Minibinder design against endoribonuclease YbeY

The starting design was a helical minibinder of 69 residues, modelled against endoribonuclease YbeY from a Chloroflexaceae bacterium.

Target sequence: MVGVHVAPSVDSAVDLPLIQRTVALVLKYECVGEPIEVGVFVADDTALQQYNRLYRGIDAPTDVLSFVNDTDETPFQSLSRYRYLGDLALSYERVQAQATQYGHAVERELAYLVTHGMLHLLGYDHERDEAEANLMRSHEEAIMHLLGLSRLASDSDSFALSP

Starting design: SSEAEEAVKARFLAFLERMVEEGKLTEGQKELFFKRFKKLLLLLVIQGYKPGAVLREGIKRVREFIAEQ

The binder's second helix ran from the target's Leu79 loop, past acidic Glu37 and Asp87, to an aromatic patch around Phe41, Tyr51 and Phe67. Its third helix added contacts near Glu37 and Leu79. All structures and binding effects here were computed rather than measured, and may be mistaken.

(1) Replacing leucine 32 with alanine, lysine 39 with arginine and glutamine 47 with methionine appeared, in prediction, to favor binding. Met47 traded hydrogen bonds to the target backbone for packing along His5, Val6, Ala7, Phe41 and Ala43, a surface that plausibly suited a flexible nonpolar chain. Arg39 kept the lysine's contacts, and Ala32 still reached the target's Leu79. Credit could not be divided, and all three were carried forward as the parent sequence.

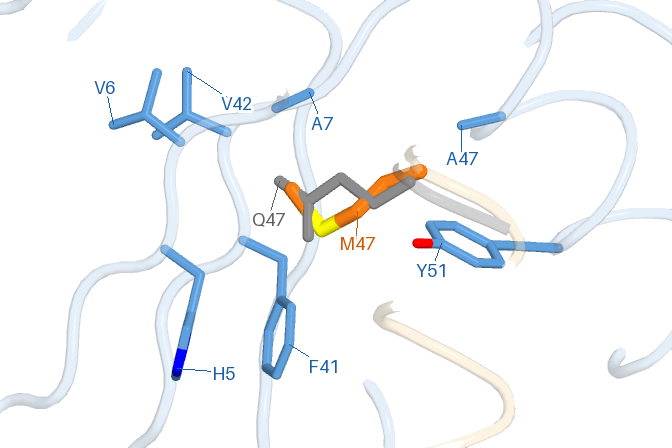
Glutamine 47 to methionine near target His5, Val6, Ala7 and Phe41, with the old side chain gray, the new one orange and target residues blue. These views use one predicted model apiece and draw its polar contacts as dashes; only those that persist from model to model count as bonds in the text.

(2) With threonine 26 to phenylalanine, glutamine 29 to methionine and arginine 36 to aspartate, interaction with the target was predicted to be strongly disfavored. No reliable bound arrangement emerged. Arg36 had formed a salt bridge with the target's Glu37, so an aspartate there may have turned attraction into repulsion. The parent sequence stayed.

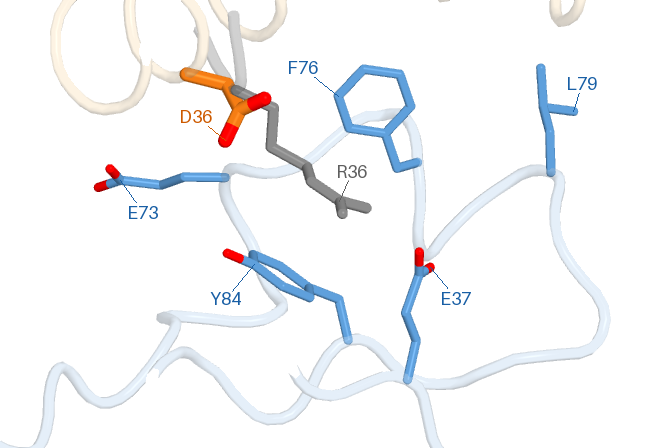
Arginine 36 to aspartate, with target Glu37, Glu73 and Tyr84.

(3) The candidate carrying arginine 36 to isoleucine, leucine 42 to glutamine and glycine 48 to tyrosine was expected to bind far worse. Ile36 lay against the target's Phe76 and Tyr84 but could not pair with Glu37. Gln42 and Tyr48 added packing, while the binder's Tyr49 lost its own against Val6 and Pro8. The added contacts apparently did not compensate, and none of the replacements was kept.

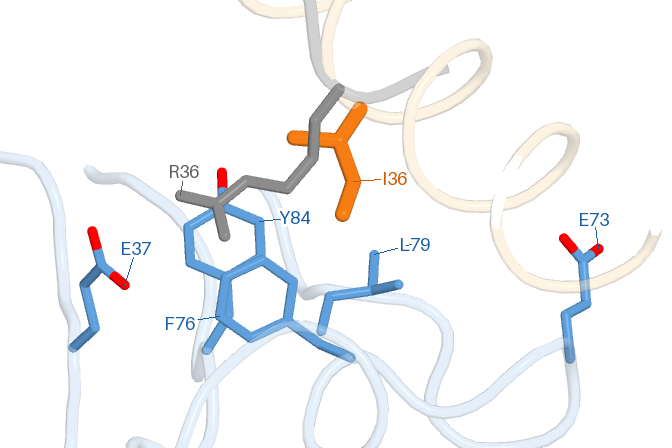
Arginine 36 to isoleucine, with target Glu37, Phe76 and Tyr84.

(4) Arginine 36 to glutamine with leucine 44 to tyrosine was, by prediction, a heavy loser for binding. Tyr44 kept the packing on the target's His5 and Phe41 and added a hydrogen bond to His5. The shorter, uncharged Gln36 only grazed Glu37, Leu79 and Tyr84, which suggested that polarity alone could not stand in for arginine. The pair was dropped.

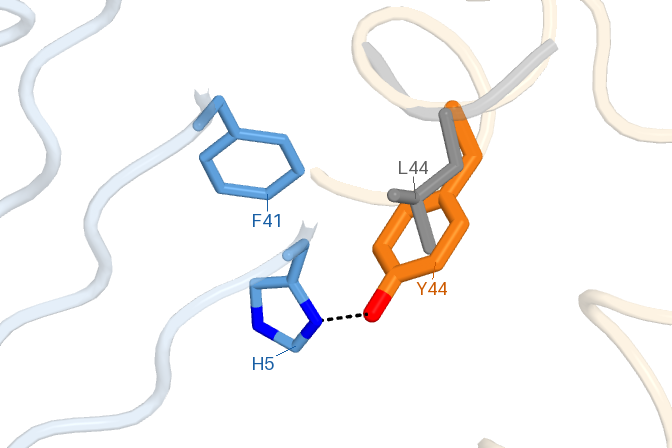
Leucine 44 to tyrosine beside target His5 and Phe41.

(5) Taken together, arginine 39 to methionine, tyrosine 49 to tryptophan and phenylalanine 65 to arginine appeared to disfavor modelled binding. Met39 forfeited the salt bridge to the target's Asp87 and the hydrogen bonds to Tyr84 and the Phe67 backbone. Trp49 lost the bond to the Val6 backbone, and Arg65 left Leu79 for Met1 and Glu37. That new charge pairing seemingly fell short of offsetting the losses, so the parent sequence stood.

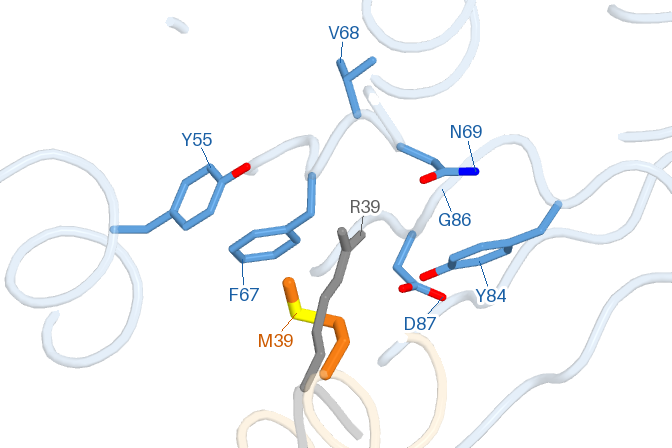
Arginine 39 to methionine among target Phe67, Tyr84 and Asp87.

(6) Under glycine 28 to asparagine, arginine 39 to lysine and leucine 42 to isoleucine, predicted interaction was essentially unaffected. Lys39 let go of the target's Phe67 but still bonded to Tyr84 and Asp87, suggesting that either basic residue could serve. Asn28 and Ile42 merely brushed the target. The candidate was not adopted.

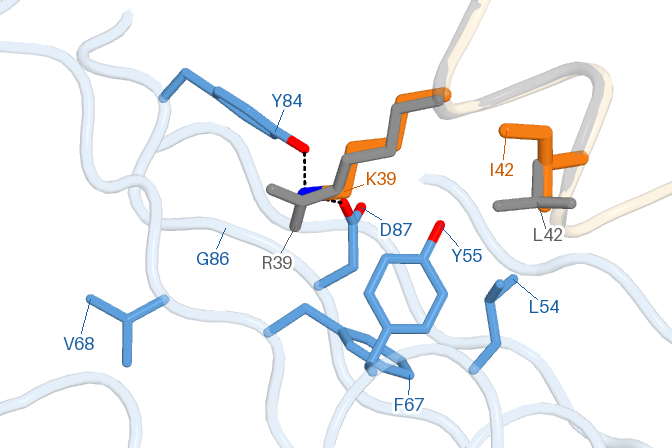
Arginine 39 to lysine and leucine 42 to isoleucine, with target Leu54, Tyr55, Tyr84 and Asp87.

(7) Phenylalanine 33 to arginine with phenylalanine 65 to tyrosine gave a candidate predicted to bind much worse. Both phenylalanines had rested on the target's Leu79. Arg33 turned to Glu37 instead, Tyr65 hardly reached the target, and the binder shifted, pulling its Gln29 and Ala32 off Leu79 too. New salt bridges were probably a poor exchange for covering that hydrophobic side chain, and both replacements were discarded.

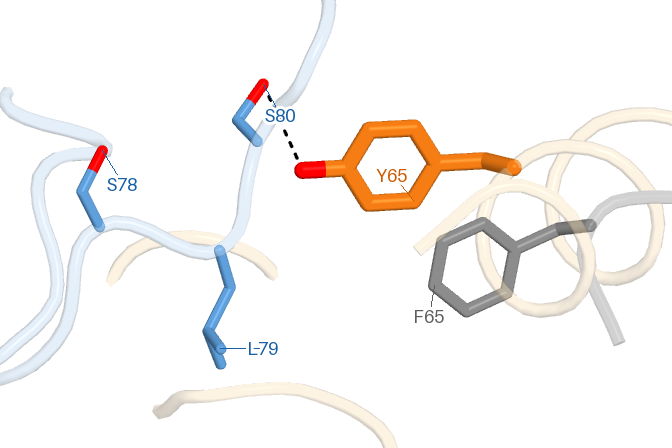
Phenylalanine 65 to tyrosine near target Ser78, Leu79 and Ser80.

(8) Arginine 11 to glutamate, leucine 40 to phenylalanine and phenylalanine 65 to isoleucine together made a predicted winner for binding. The larger ring of Phe40 reached the target's His5 as well as Phe41, Ile65 stayed on Leu79, and Glu11 made no lasting contact. The binder's Gln29 gained a hydrogen bond to the Pro75 backbone, while its Arg36 paired with Glu73 rather than Glu37. Broader packing may have explained the gain, and this became the parent sequence.

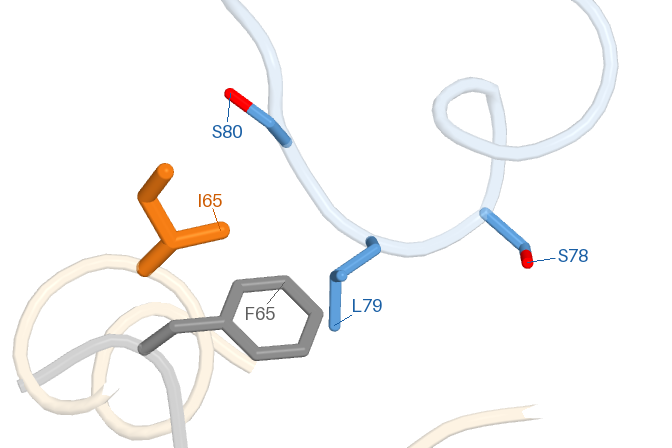
Phenylalanine 65 to isoleucine near target Leu79 and Ser80.

(9) In combination, tyrosine 49 to phenylalanine and glutamate 57 to proline appeared to disfavor predicted binding sharply. Phe49 still packed on the target's Val6 and Pro8 but lacked the hydroxyl to bond with the Val6 backbone. Pro57 lost the contact with His5 and, having no amide hydrogen, may also have distorted the third helix. Neither was retained.

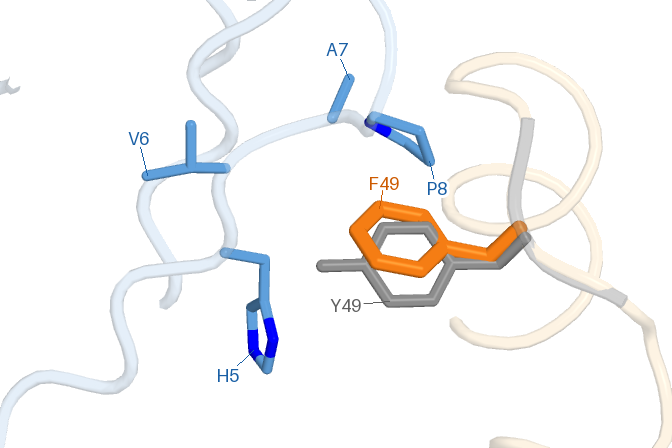
Tyrosine 49 to phenylalanine along target His5, Val6, Ala7 and Pro8.

(10) With leucine 25 to arginine, leucine 44 to isoleucine and glycine 48 to methionine, computed interaction was heavily disfavored. The candidate found no dependable placement, so contacts could not identify a cause. Possibilities included a charge near the target's Leu79, a poorer fit of branched Ile44 against His5 and Phe41, and strain in the loop that had held glycine. The parent sequence was kept.

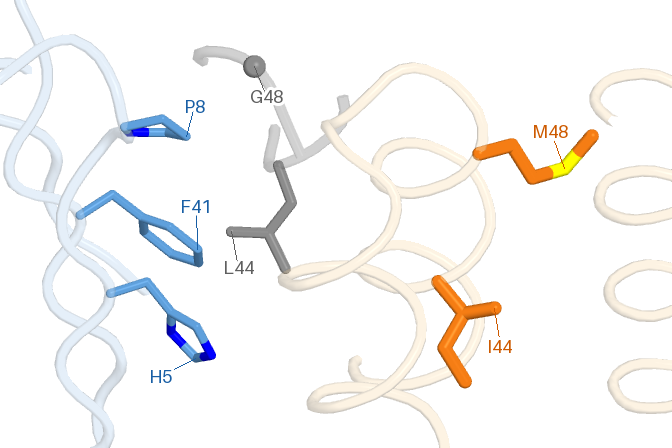
Leucine 44 to isoleucine and glycine 48 to methionine, overlaid on the parent's pose, with target His5, Pro8 and Phe41.

(11) The candidate with leucine 43 to isoleucine and isoleucine 46 to proline was expected to bind far worse. Ile43 reproduced the leucine's contacts with the target's Phe41, Tyr51 and Phe67. Pro46 lost Gln50, and the binder's Phe40 and Leu42 slipped off His5 and Tyr55, respectively. Proline may have disturbed the end of the main binding helix, and the pair was set aside.

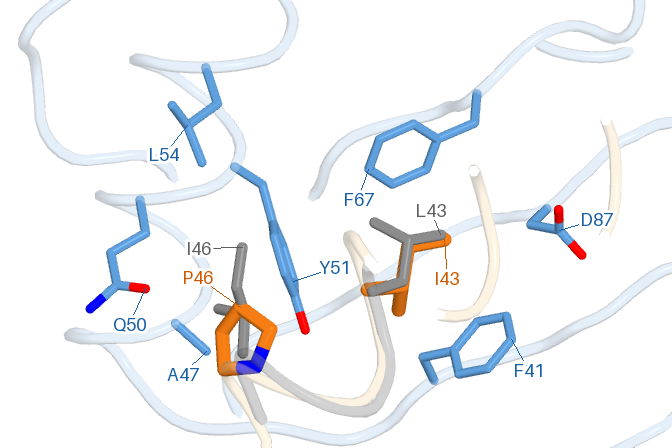
Leucine 43 to isoleucine and isoleucine 46 to proline, with target Phe41, Gln50, Tyr51 and Phe67.

(12) Replacing glutamine 29, lysine 35 and arginine 36 each with leucine was a large predicted loss for binding. Leu29 added packing on the target's Phe76 but gave up the bond to the Pro75 backbone. Leu35 left Thr71, and Leu36 kept its aromatic neighbors without the salt bridge to Glu73. This acidic region seemed to need charged partners alongside packing, and the parent sequence remained.

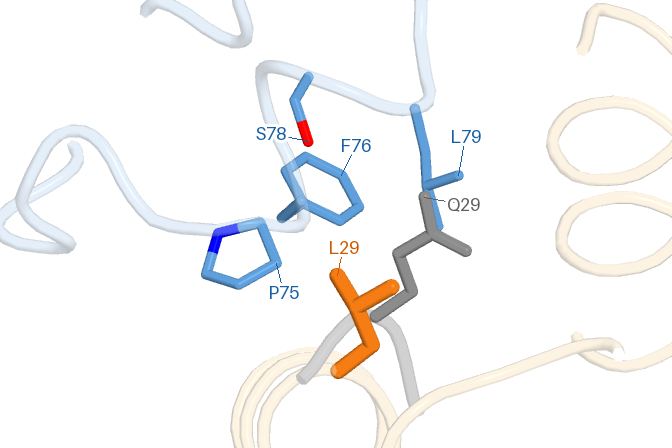
Glutamine 29 to leucine near target Pro75, Phe76 and Leu79.

(13) As a set, lysine 35 to arginine, arginine 36 to valine and leucine 43 to aspartate appeared in prediction to disfavor binding severely. No convincing complex formed. Val36 could not make a salt bridge, and Asp43 would have put a negative charge among the target's Phe41, Tyr51 and Phe67, close to Asp87. Either might have sufficed, and the set was dropped.

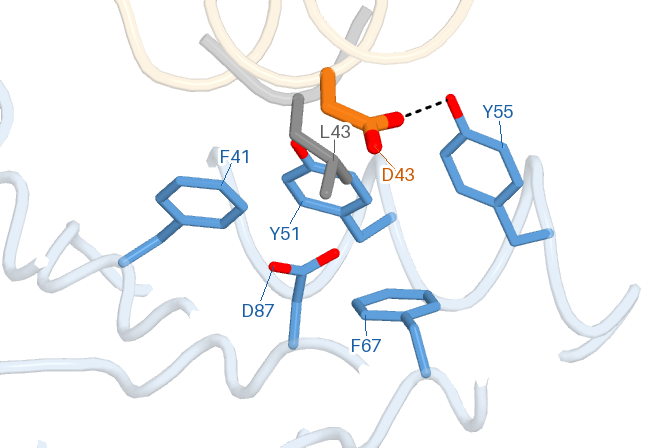
Leucine 43 to aspartate among target Phe41, Tyr51, Phe67 and Asp87.

(14) Under glutamate 21 to alanine, tyrosine 49 to lysine and glutamate 57 to methionine, modelled interaction was about unchanged. Lys49 lost the ring's packing but preserved the hydrogen bond to the target's Val6 backbone, hinting that the donor mattered more than the ring. Met57 scarcely met His5, so the glutamate's bond there looked dispensable. Position 21 stayed clear of the target, and the parent sequence was unchanged.

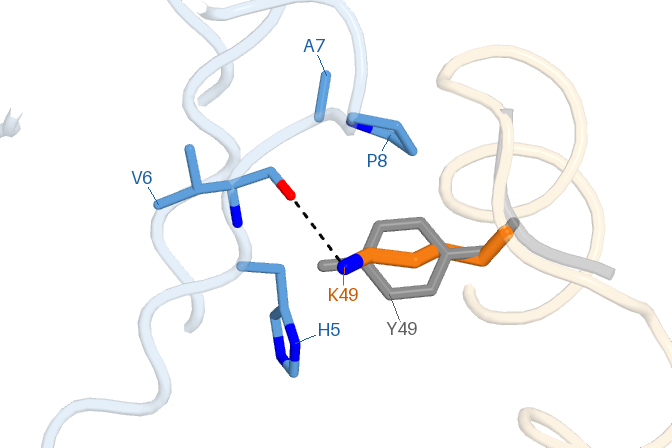
Tyrosine 49 to lysine beside target His5, Val6 and Pro8.

(15) The candidate with leucine 25 to valine and leucine 42 to aspartate was predicted to bind better. Val25 settled onto the target's Leu79, which the leucine had only skimmed. Asp42 kept the packing on Tyr55, added a hydrogen bond to it and reached Leu54. The binder's Lys35 and Arg36 also gained salt bridges to Asp70 and Glu37, respectively. Either replacement could have been responsible, and both entered the parent sequence.

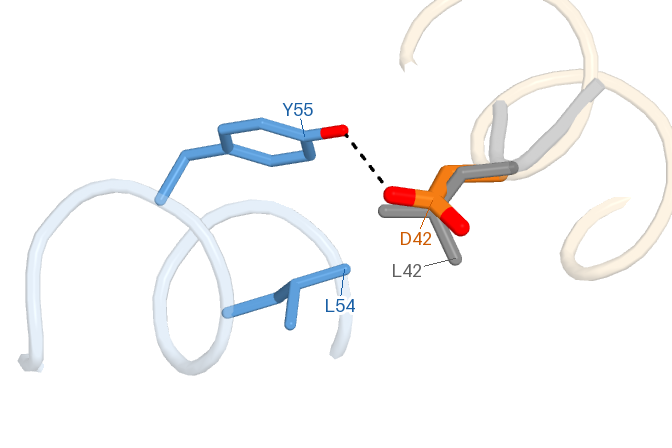
Leucine 42 to aspartate beside target Leu54 and Tyr55.

(16) Valine 25 to glycine, tyrosine 49 to leucine and isoleucine 65 to phenylalanine amounted to a heavy predicted loser. Gly25 had no side chain to offer the target's Leu79, and Leu49 touched Pro8 but could not bond to the Val6 backbone. Phe65 still covered Leu79, as it had in earlier parents, making the other two the likelier causes. The candidate was not kept.

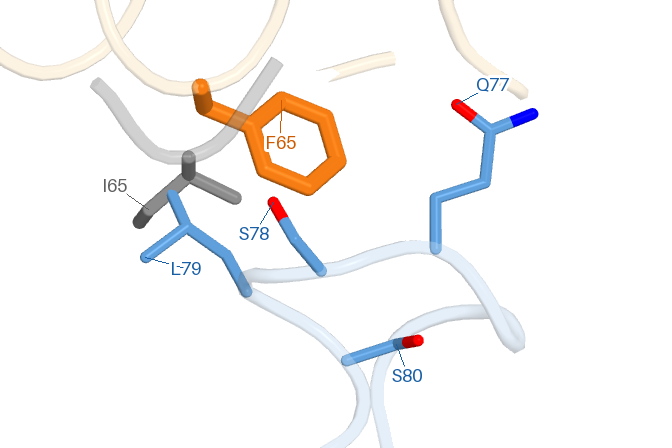
Isoleucine 65 to phenylalanine near target Ser78, Leu79 and Ser80.

The best design overall was candidate 15, which included the replacements from candidates 1 and 8. It was predicted to bind far better than the start, with a confidently modelled interface.

Final design: SSEAEEAVKAEFLAFLERMVEEGKVTEGQKEAFFKRFKRFLDLLVIMGYKPGAVLREGIKRVREIIAEQ

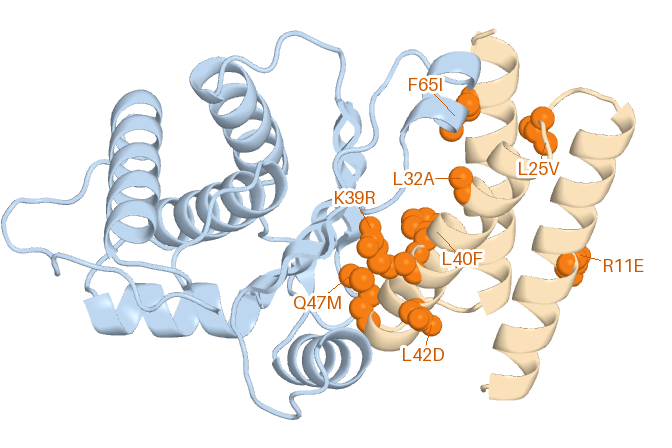
The final complex, with the target pale blue, the binder pale orange and side chains that differ from the start as orange spheres.

Because replacements always came in groups, the preferences at single positions remained inferences. The predictions favored positive charge at the middle of the binder's second helix: arginine at 36 for the target's Glu37 or Glu73, and arginine or lysine at 39 for Asp87 and Tyr84. Every candidate lacking Arg36 was predicted to bind far worse.

On either side, they favored nonpolar packing. The binder's Val25, Phe33 and Ile65 covered the target's Leu79, while Phe40, Leu43, Leu44, Ile46 and Met47 lay across the surface formed by His5, Phe41, Tyr51 and Phe67. At the edges, they favored a side chain at 49 that could donate a hydrogen bond to the Val6 backbone, such as tyrosine or lysine, and an aspartate at 42 that could accept one from Tyr55.

The predictions weighed against removing the charge at 36 or 39, placing charged residues at 25, 33 or 43, putting proline into the binding helices, and enlarging the loop glycine at 48.